Designing a nanobody against MsrA

How can a binder grip a surface where charged side chains, nonpolar patches and exposed backbone lie side by side? Covering the nonpolar parts is generally favorable, but each polar group cut off from water needs a new partner. This is the problem posed by a site of helices, loops and strands on the bacterial peptide methionine sulfoxide reductase MsrA.

The target sequence is: MNEEVSVLAGGCFWGLEYLLSELSGVMKTEVGYLSGELENPKYEDVKTGRSGHVESVRARFNVDILSYSELLDYFFSIHDPTTYMRQMNDIGSQYRSVIFYMDDRQRMDALKAVDRAYKNWGKKIVTEIAPFKIFWLAEEYHQKYLIKNPGGYNCHYIRKF

The starting binder, a nanobody of 122 residues, is: QWQLVESGGGLVQAGGSLRLSCTASGFSVQYVPMGWYRQTAGNEREWVAFIYNSGTINYADSVKGRFTISRDNAKNTVYLQMNSLKPEDTAVYYCAAKVVTARGGLTERDYWGQGTPVTVSS

Nothing here is measured in a lab; every structure and outcome is a computed prediction. Numbering runs sequentially along each chain and follows no antibody scheme. Each variant carries substitutions in the binder and is compared with the template, the best design so far.

Is Y52M/A102L predicted to gain or lose affinity compared with the starting template? It loses a great deal. In the template, Y52 in CDR2 rests against target Y18 and I147, and A102 in CDR3 against target E70. The variant gives up an aromatic ring at one site and adds a branched side chain at the other. It cannot be placed reliably on the target, so neither substitution can be singled out.

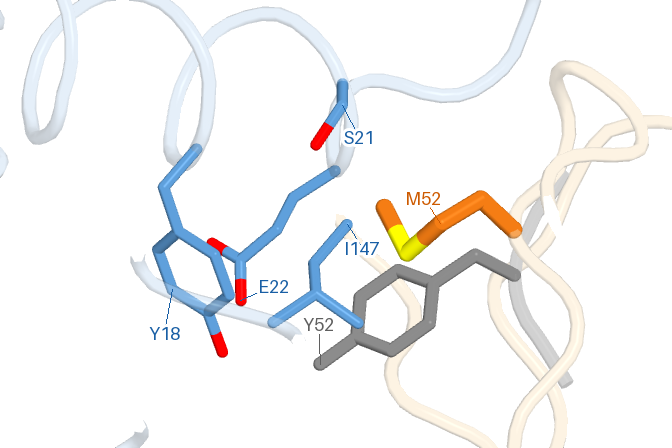
Y52M is shown near target Y18, S21, E22 and I147, with the old side chain in gray, the new one in orange and target residues in blue. Each close-up shows one of several predicted models, with close polar atoms joined by dashes; the description keeps to bonds found in a majority of the models.

Does N53D/R103L make a better or a worse binder? A far worse one, by prediction. N53 in CDR2 hydrogen-bonds to the target backbone at S21, L23 and V26. R103 in CDR3 bonds to the backbone of target D64 and I65 and forms a salt bridge with E70. Neither aspartate nor leucine can donate such hydrogen bonds, which may be why no dependable binding mode emerges.

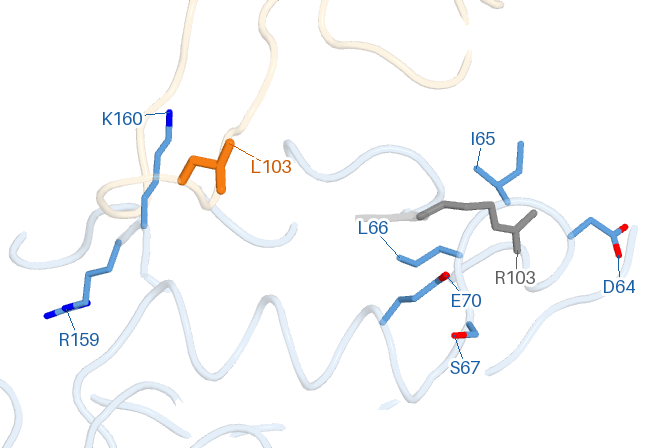
R103L is laid onto the template's pose near target D64, I65 and E70.

Does Q30A/S54W/L106M give better affinity than the template? No, predicted affinity is much poorer. Binder Q30 and S54 only graze the target, while L106 in CDR3 lies against target Y74 and I158. Tryptophan may be too large for position 54, or methionine may fit less well than leucine, but the modelled complex is too uncertain to tell.

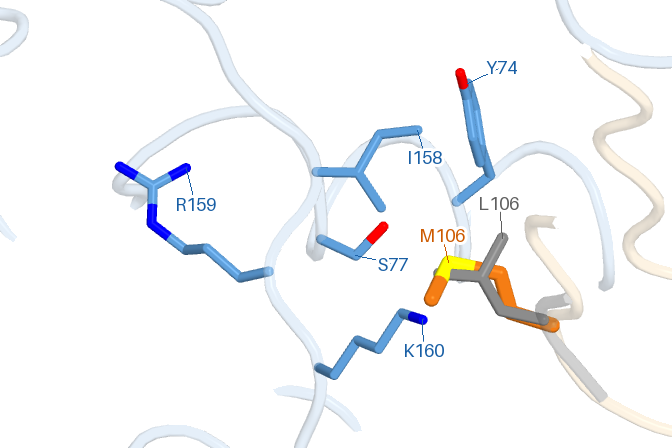
L106M is shown with target Y74, S77 and I158.

Is Q30R/S54I a gain, a loss or neutral for binding? A predicted gain. Where serine hardly reaches the target, I54 in CDR2 nestles among target S21, M27, K28, K144 and I147, probably covering nonpolar surface that includes the lysines' carbon chains. R30 in CDR1 only brushes target M1 and M27, and binder P33 loses its packing with target E22. The contacts point to I54, though it is not tested alone. Both substitutions enter the template.

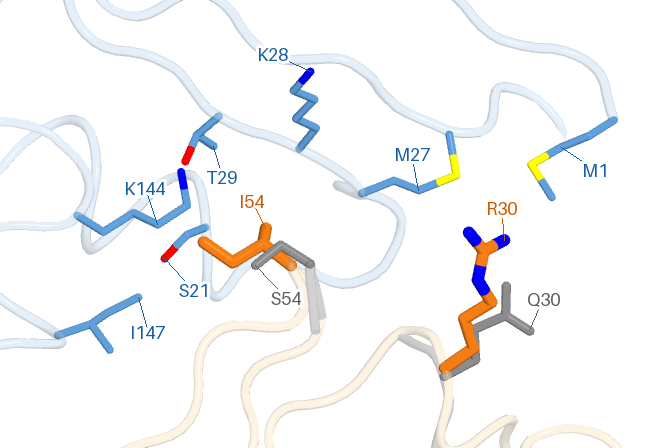
S54I and Q30R are shown with target M1, S21, M27, K28, K144 and I147.

True or false: relative to this template, I54S/T56S/E108L favors binding? False; it is predicted to disfavor binding strongly, and no reliable placement is found. The serines remove carbon from CDR2 where I54 and T56 meet target K144 and I147. Leucine at 108 in CDR3 cannot keep the glutamate's salt bridge to target K160. Any of these losses could contribute, and the template stands.

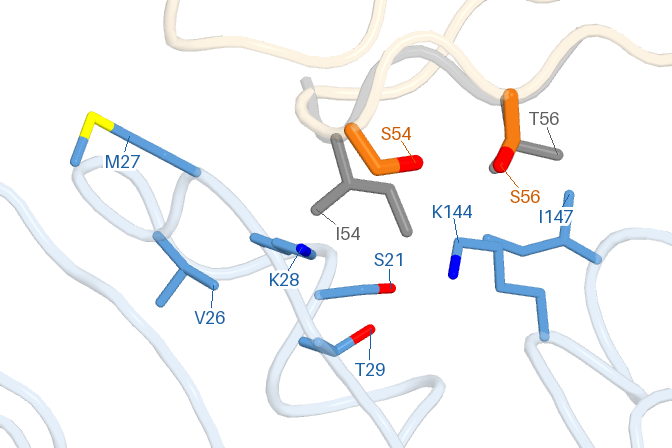
I54S and T56S are laid onto the template's pose near target M27, K28, K144 and I147.

If the template acquires Y52F/N53M, which way does predicted binding move? Downward. F52 touches target Y18 and I147, but M53 trades the hydrogen bonds to the target backbone for packing against E22, L23 and S24. Binder K98 also loses its salt bridge to target E22, and binder Y31 its contact with target G25. The new packing apparently fails to repay these losses.

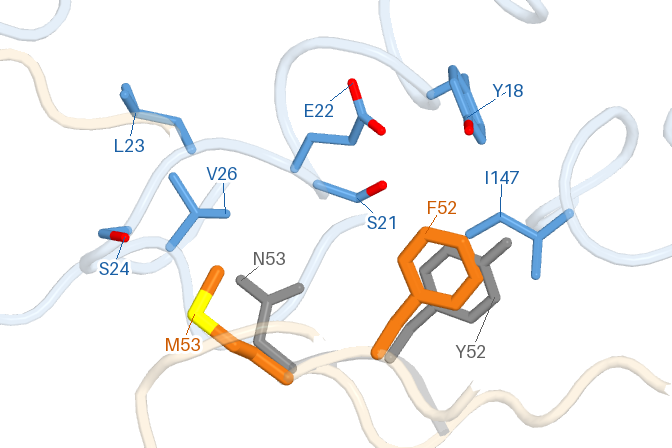
N53M and Y52F are shown with target Y18, E22, L23, S24 and I147.

Does I57T/A102M gain or lose affinity against the template? It gains predicted affinity. Alanine at 102 reaches only target E70, whereas methionine extends across L23, E70, D73 and Y74. A flexible nonpolar chain seems well suited to this surface beside a target helix. Binder Y31 gains a backbone hydrogen bond to target S24, while binder R103 loses its bond to target D64. Position 57 has no lasting target contact before or after, so its share is unknown. Both substitutions are carried forward.

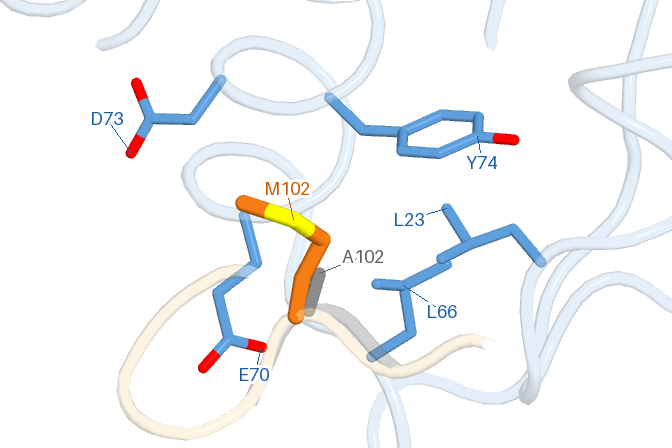
A102M is shown with target L23, E70, D73 and Y74.

Is the binder better or worse with Y31Q/T56W/V100K? Worse, in the prediction. Y31 in CDR1 spreads over target G25, M27, N62 and I65 and hydrogen-bonds to N62, whereas glutamine has only I65 and a backbone bond to G25. W56 adds target K148, and K100 adds packing and a salt bridge to target E22. These additions may not make up for the missing ring, or may carry costs of their own.

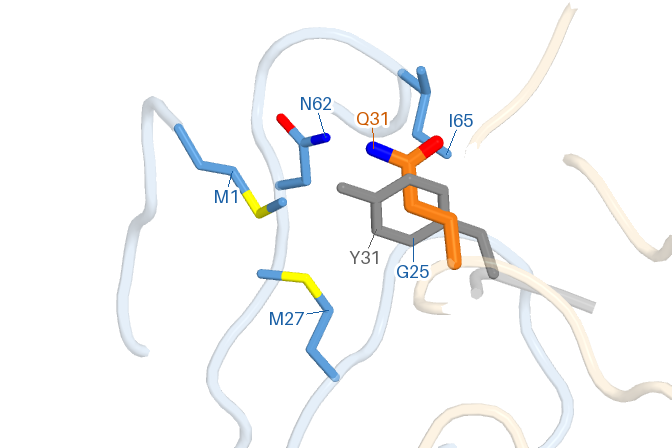
Y31Q is shown with target G25, M27, N62 and I65.

Does P33Y/V100Y/E108K improve on the template's affinity? No, computed affinity is poorer. Y33 gains a hydrogen bond to target E22, but Y100 trades target Y74 for E22. K108 gives up both the packing against target I158 and the salt bridge to K160. Putting a positive charge near that target lysine is a plausible cost, though it is not isolated here.

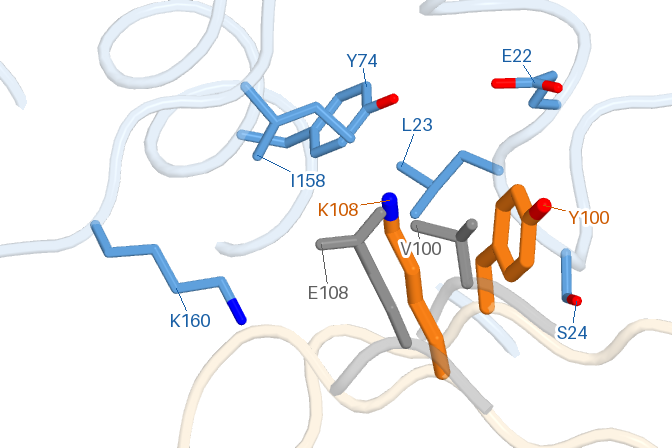
V100Y and E108K are shown with target E22, L23, Y74, I158 and K160.

Should N53P/V100I be labelled gain, loss or neutral? Neutral, with predicted binding about the same. Proline forfeits the asparagine's hydrogen bonds and only skims target S21, V26 and M27. I100 keeps the valine's contacts with target L23, S24 and Y74 and adds E22. Either those hydrogen bonds are worth little overall or the two substitutions offset each other. The template is unchanged.

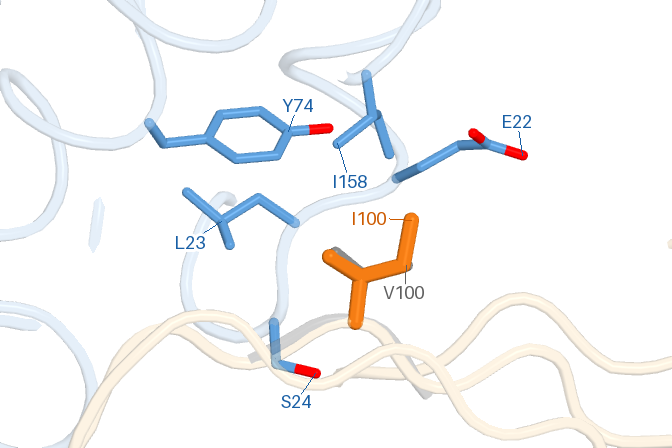
V100I is shown with target E22, L23, S24 and Y74.

True or false: M102W/G104H favors binding over the template? False; modelled binding falls sharply. Tryptophan reaches target S77 but loses L23, which suggests that its rigid ring cannot settle where methionine does. Binder L106 also parts from target Y74. G104 lightly touches target E70, while histidine makes no lasting contact and may restrict a loop shape that glycine allows.

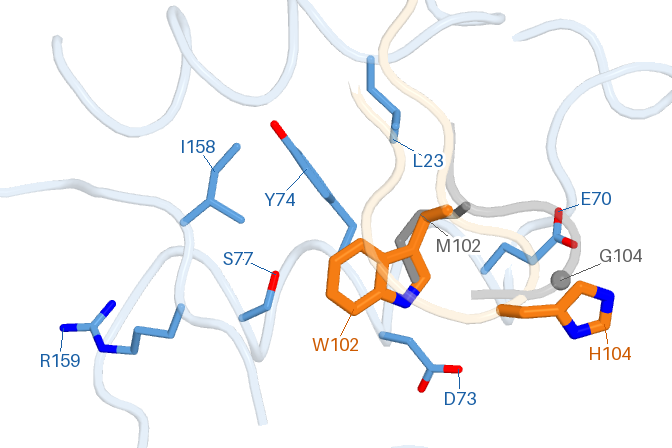
M102W and G104H are shown with target L23, E70, D73, Y74 and S77.

Where does binding go if the template takes on S28P/N53P/T56A? Upward, by prediction. Binder position 28 stays out of steady contact, P53 again gives up the hydrogen bonds, and A56 still meets target K144 and I147. The added contacts lie elsewhere: binder Y52 hydrogen-bonds to target Y18, binder P33 meets target E22, and binder N58 leans on target I147. The prolines may steady the loops, and alanine may let CDR2 sit closer. All three join the template.

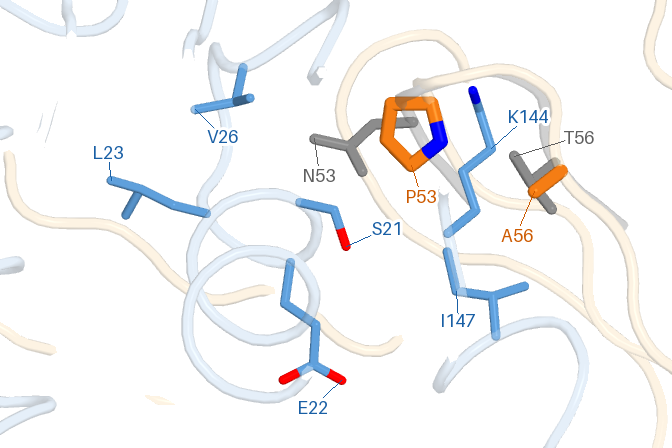
N53P and T56A are shown with target S21, V26, K144 and I147.

Is affinity gained or lost with A56I/M102V? Much of the predicted affinity is lost. I56 reaches target K148, but binder Y52 loses its hold on target Y18, and binder I54 loses target I147, as though the extra bulk displaces CDR2. The shorter V102 also falls short of target D73, so both sites may contribute.

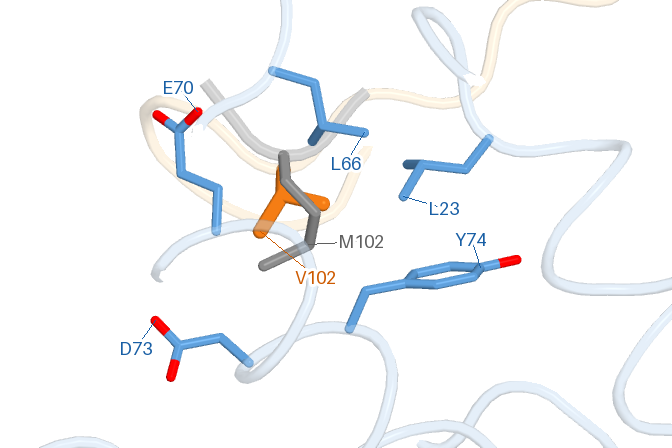
M102V is shown with target L23, E70, D73 and Y74.

Does Y31V/M102K turn the template into a better or a worse binder? A much worse one is predicted, with no trustworthy pose. Valine lacks the ring and hydroxyl that tyrosine offers target M27, N62 and I65. Lysine might seem a match for target E70 and D73, but position 102 also faces target L23 and Y74, where burying a charge could be costly.

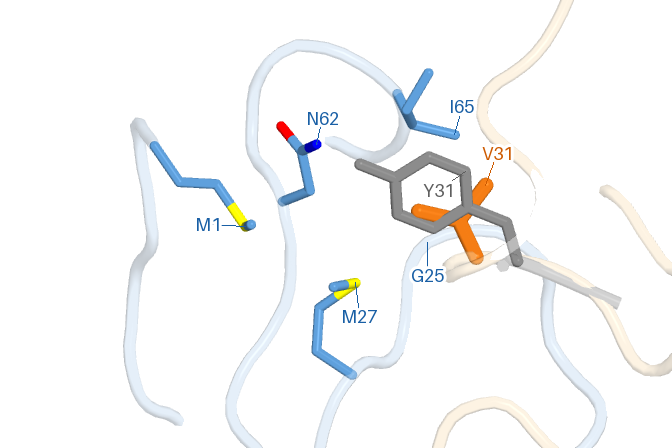
Y31V is shown with target G25, M27, N62 and I65.

Does P53N/N58V offer better affinity than the template? No, expected affinity is poorer. N53 recovers its bonds to the target backbone, but V58 loses the asparagine's hydrogen bond to the backbone of target I147 and its contact with P150. The bond from binder Y52 to target Y18 also disappears. Restoring hydrogen bonds at one position does not seem to cover the losses around it.

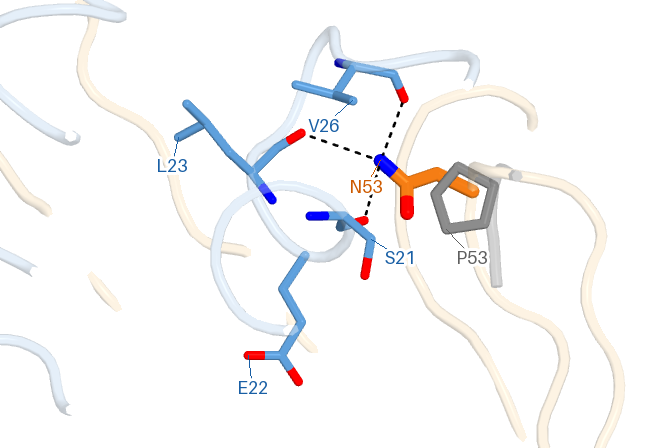
P53N is shown with target S21, E22, L23 and V26.

Does A56G/V100A count as gain, loss or neutral? A predicted loss. Glycine loses target K144 and scarcely reaches I147. A100 keeps its backbone bonds to target S24 and its contact with L23 but no longer meets Y74. Both substitutions trim nonpolar surface, probably leaving the interface less well filled.

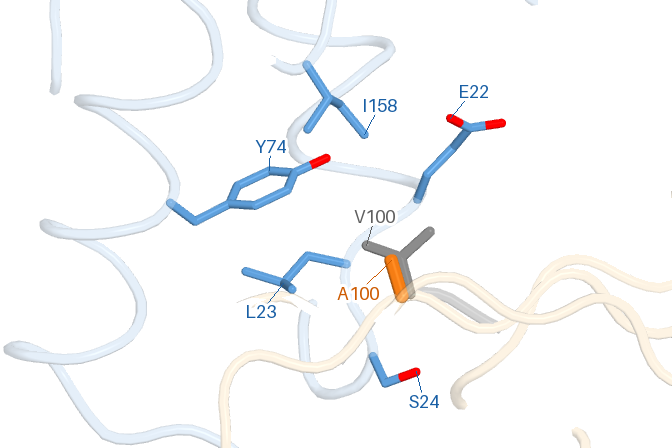
V100A is shown with target L23, S24 and Y74.

True or false: V100W/L106N favors binding relative to the template? False; it is computed to disfavor binding heavily, and the variant's placement is uncertain. In the template, V100 and L106 together cover target L23, Y74 and I158. Tryptophan may crowd this patch, while asparagine offers it a polar amide in place of hydrocarbon.

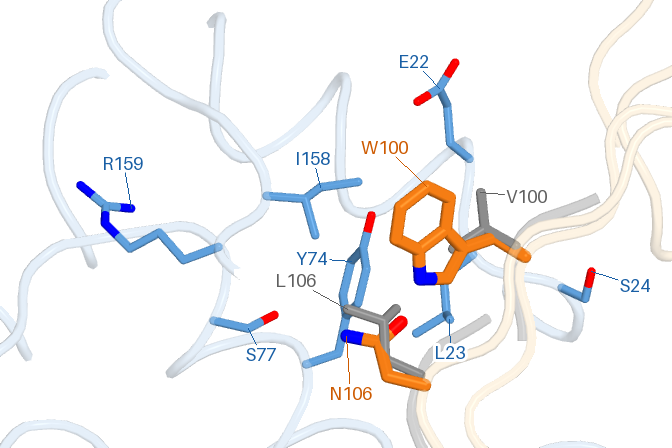
V100W and L106N are shown with target L23, S24, Y74 and I158.

In which direction does Y31F/R103P move binding? Downward, according to the prediction. F31 still covers target M27, N62 and I65 but loses G25 and the hydrogen bond to N62. P103 touches target E70 without the arginine's salt bridge or its hold on target I65. Polar contacts thus vanish at both positions, and either loss may matter.

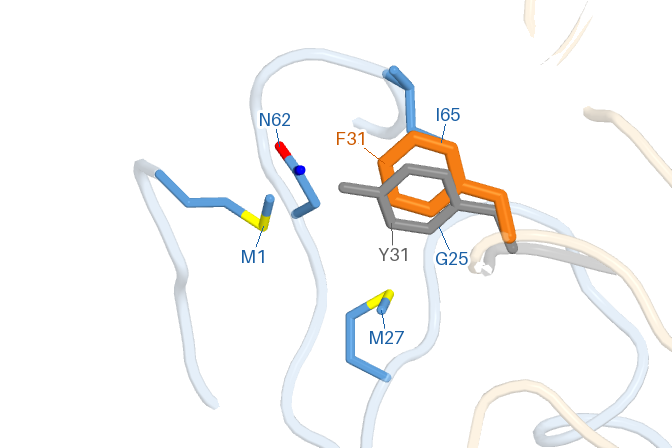
Y31F is shown with target G25, M27, N62 and I65.

Which design is best overall? It is the starting nanobody with S28P/Q30R/N53P/S54I/T56A/I57T/A102M, which has a confidently modelled interface and is predicted to bind far better than the start.

Its sequence is: QWQLVESGGGLVQAGGSLRLSCTASGFPVRYVPMGWYRQTAGNEREWVAFIYPIGATNYADSVKGRFTISRDNAKNTVYLQMNSLKPEDTAVYYCAAKVVTMRGGLTERDYWGQGTPVTVSS

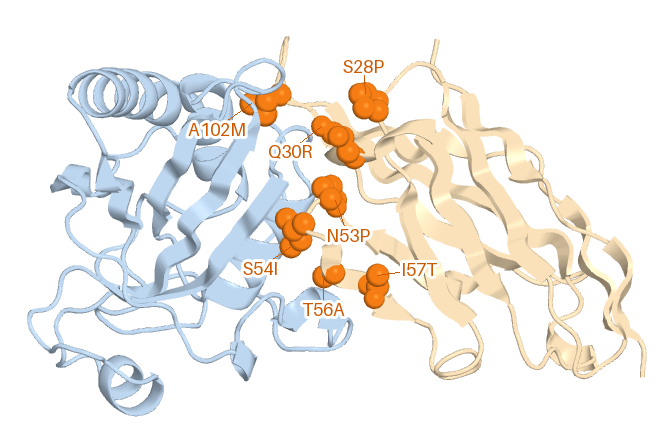
The whole final complex is shown with the target in pale blue, the binder in pale orange and the side chains that differ from the start as orange spheres.

What does this target want from a binder? The predictions favor nonpolar side chains of well-matched size. In CDR3, that means valine or perhaps isoleucine at 100, flexible methionine at 102 and leucine at 106, gathered around target Y74. In CDR2, it means isoleucine at 54 and a small alanine at 56 against target K144 and I147, with proline accepted at 53. They also favor keeping the polar links from binder to target: Y31 to N62, Y52 to Y18, N58 to the I147 backbone, the V100 backbone to S24, R103 to E70 and E108 to K160.

What is best avoided? Because substitutions come in groups, each warning is an inference. The predictions disfavor variants with large aromatics at binder positions 54, 56, 100 or 102, lysine at 100, 102 or 108, side chains trimmed below the favored sizes, or replacements for the tyrosines at 31 and 52 and the arginine at 103.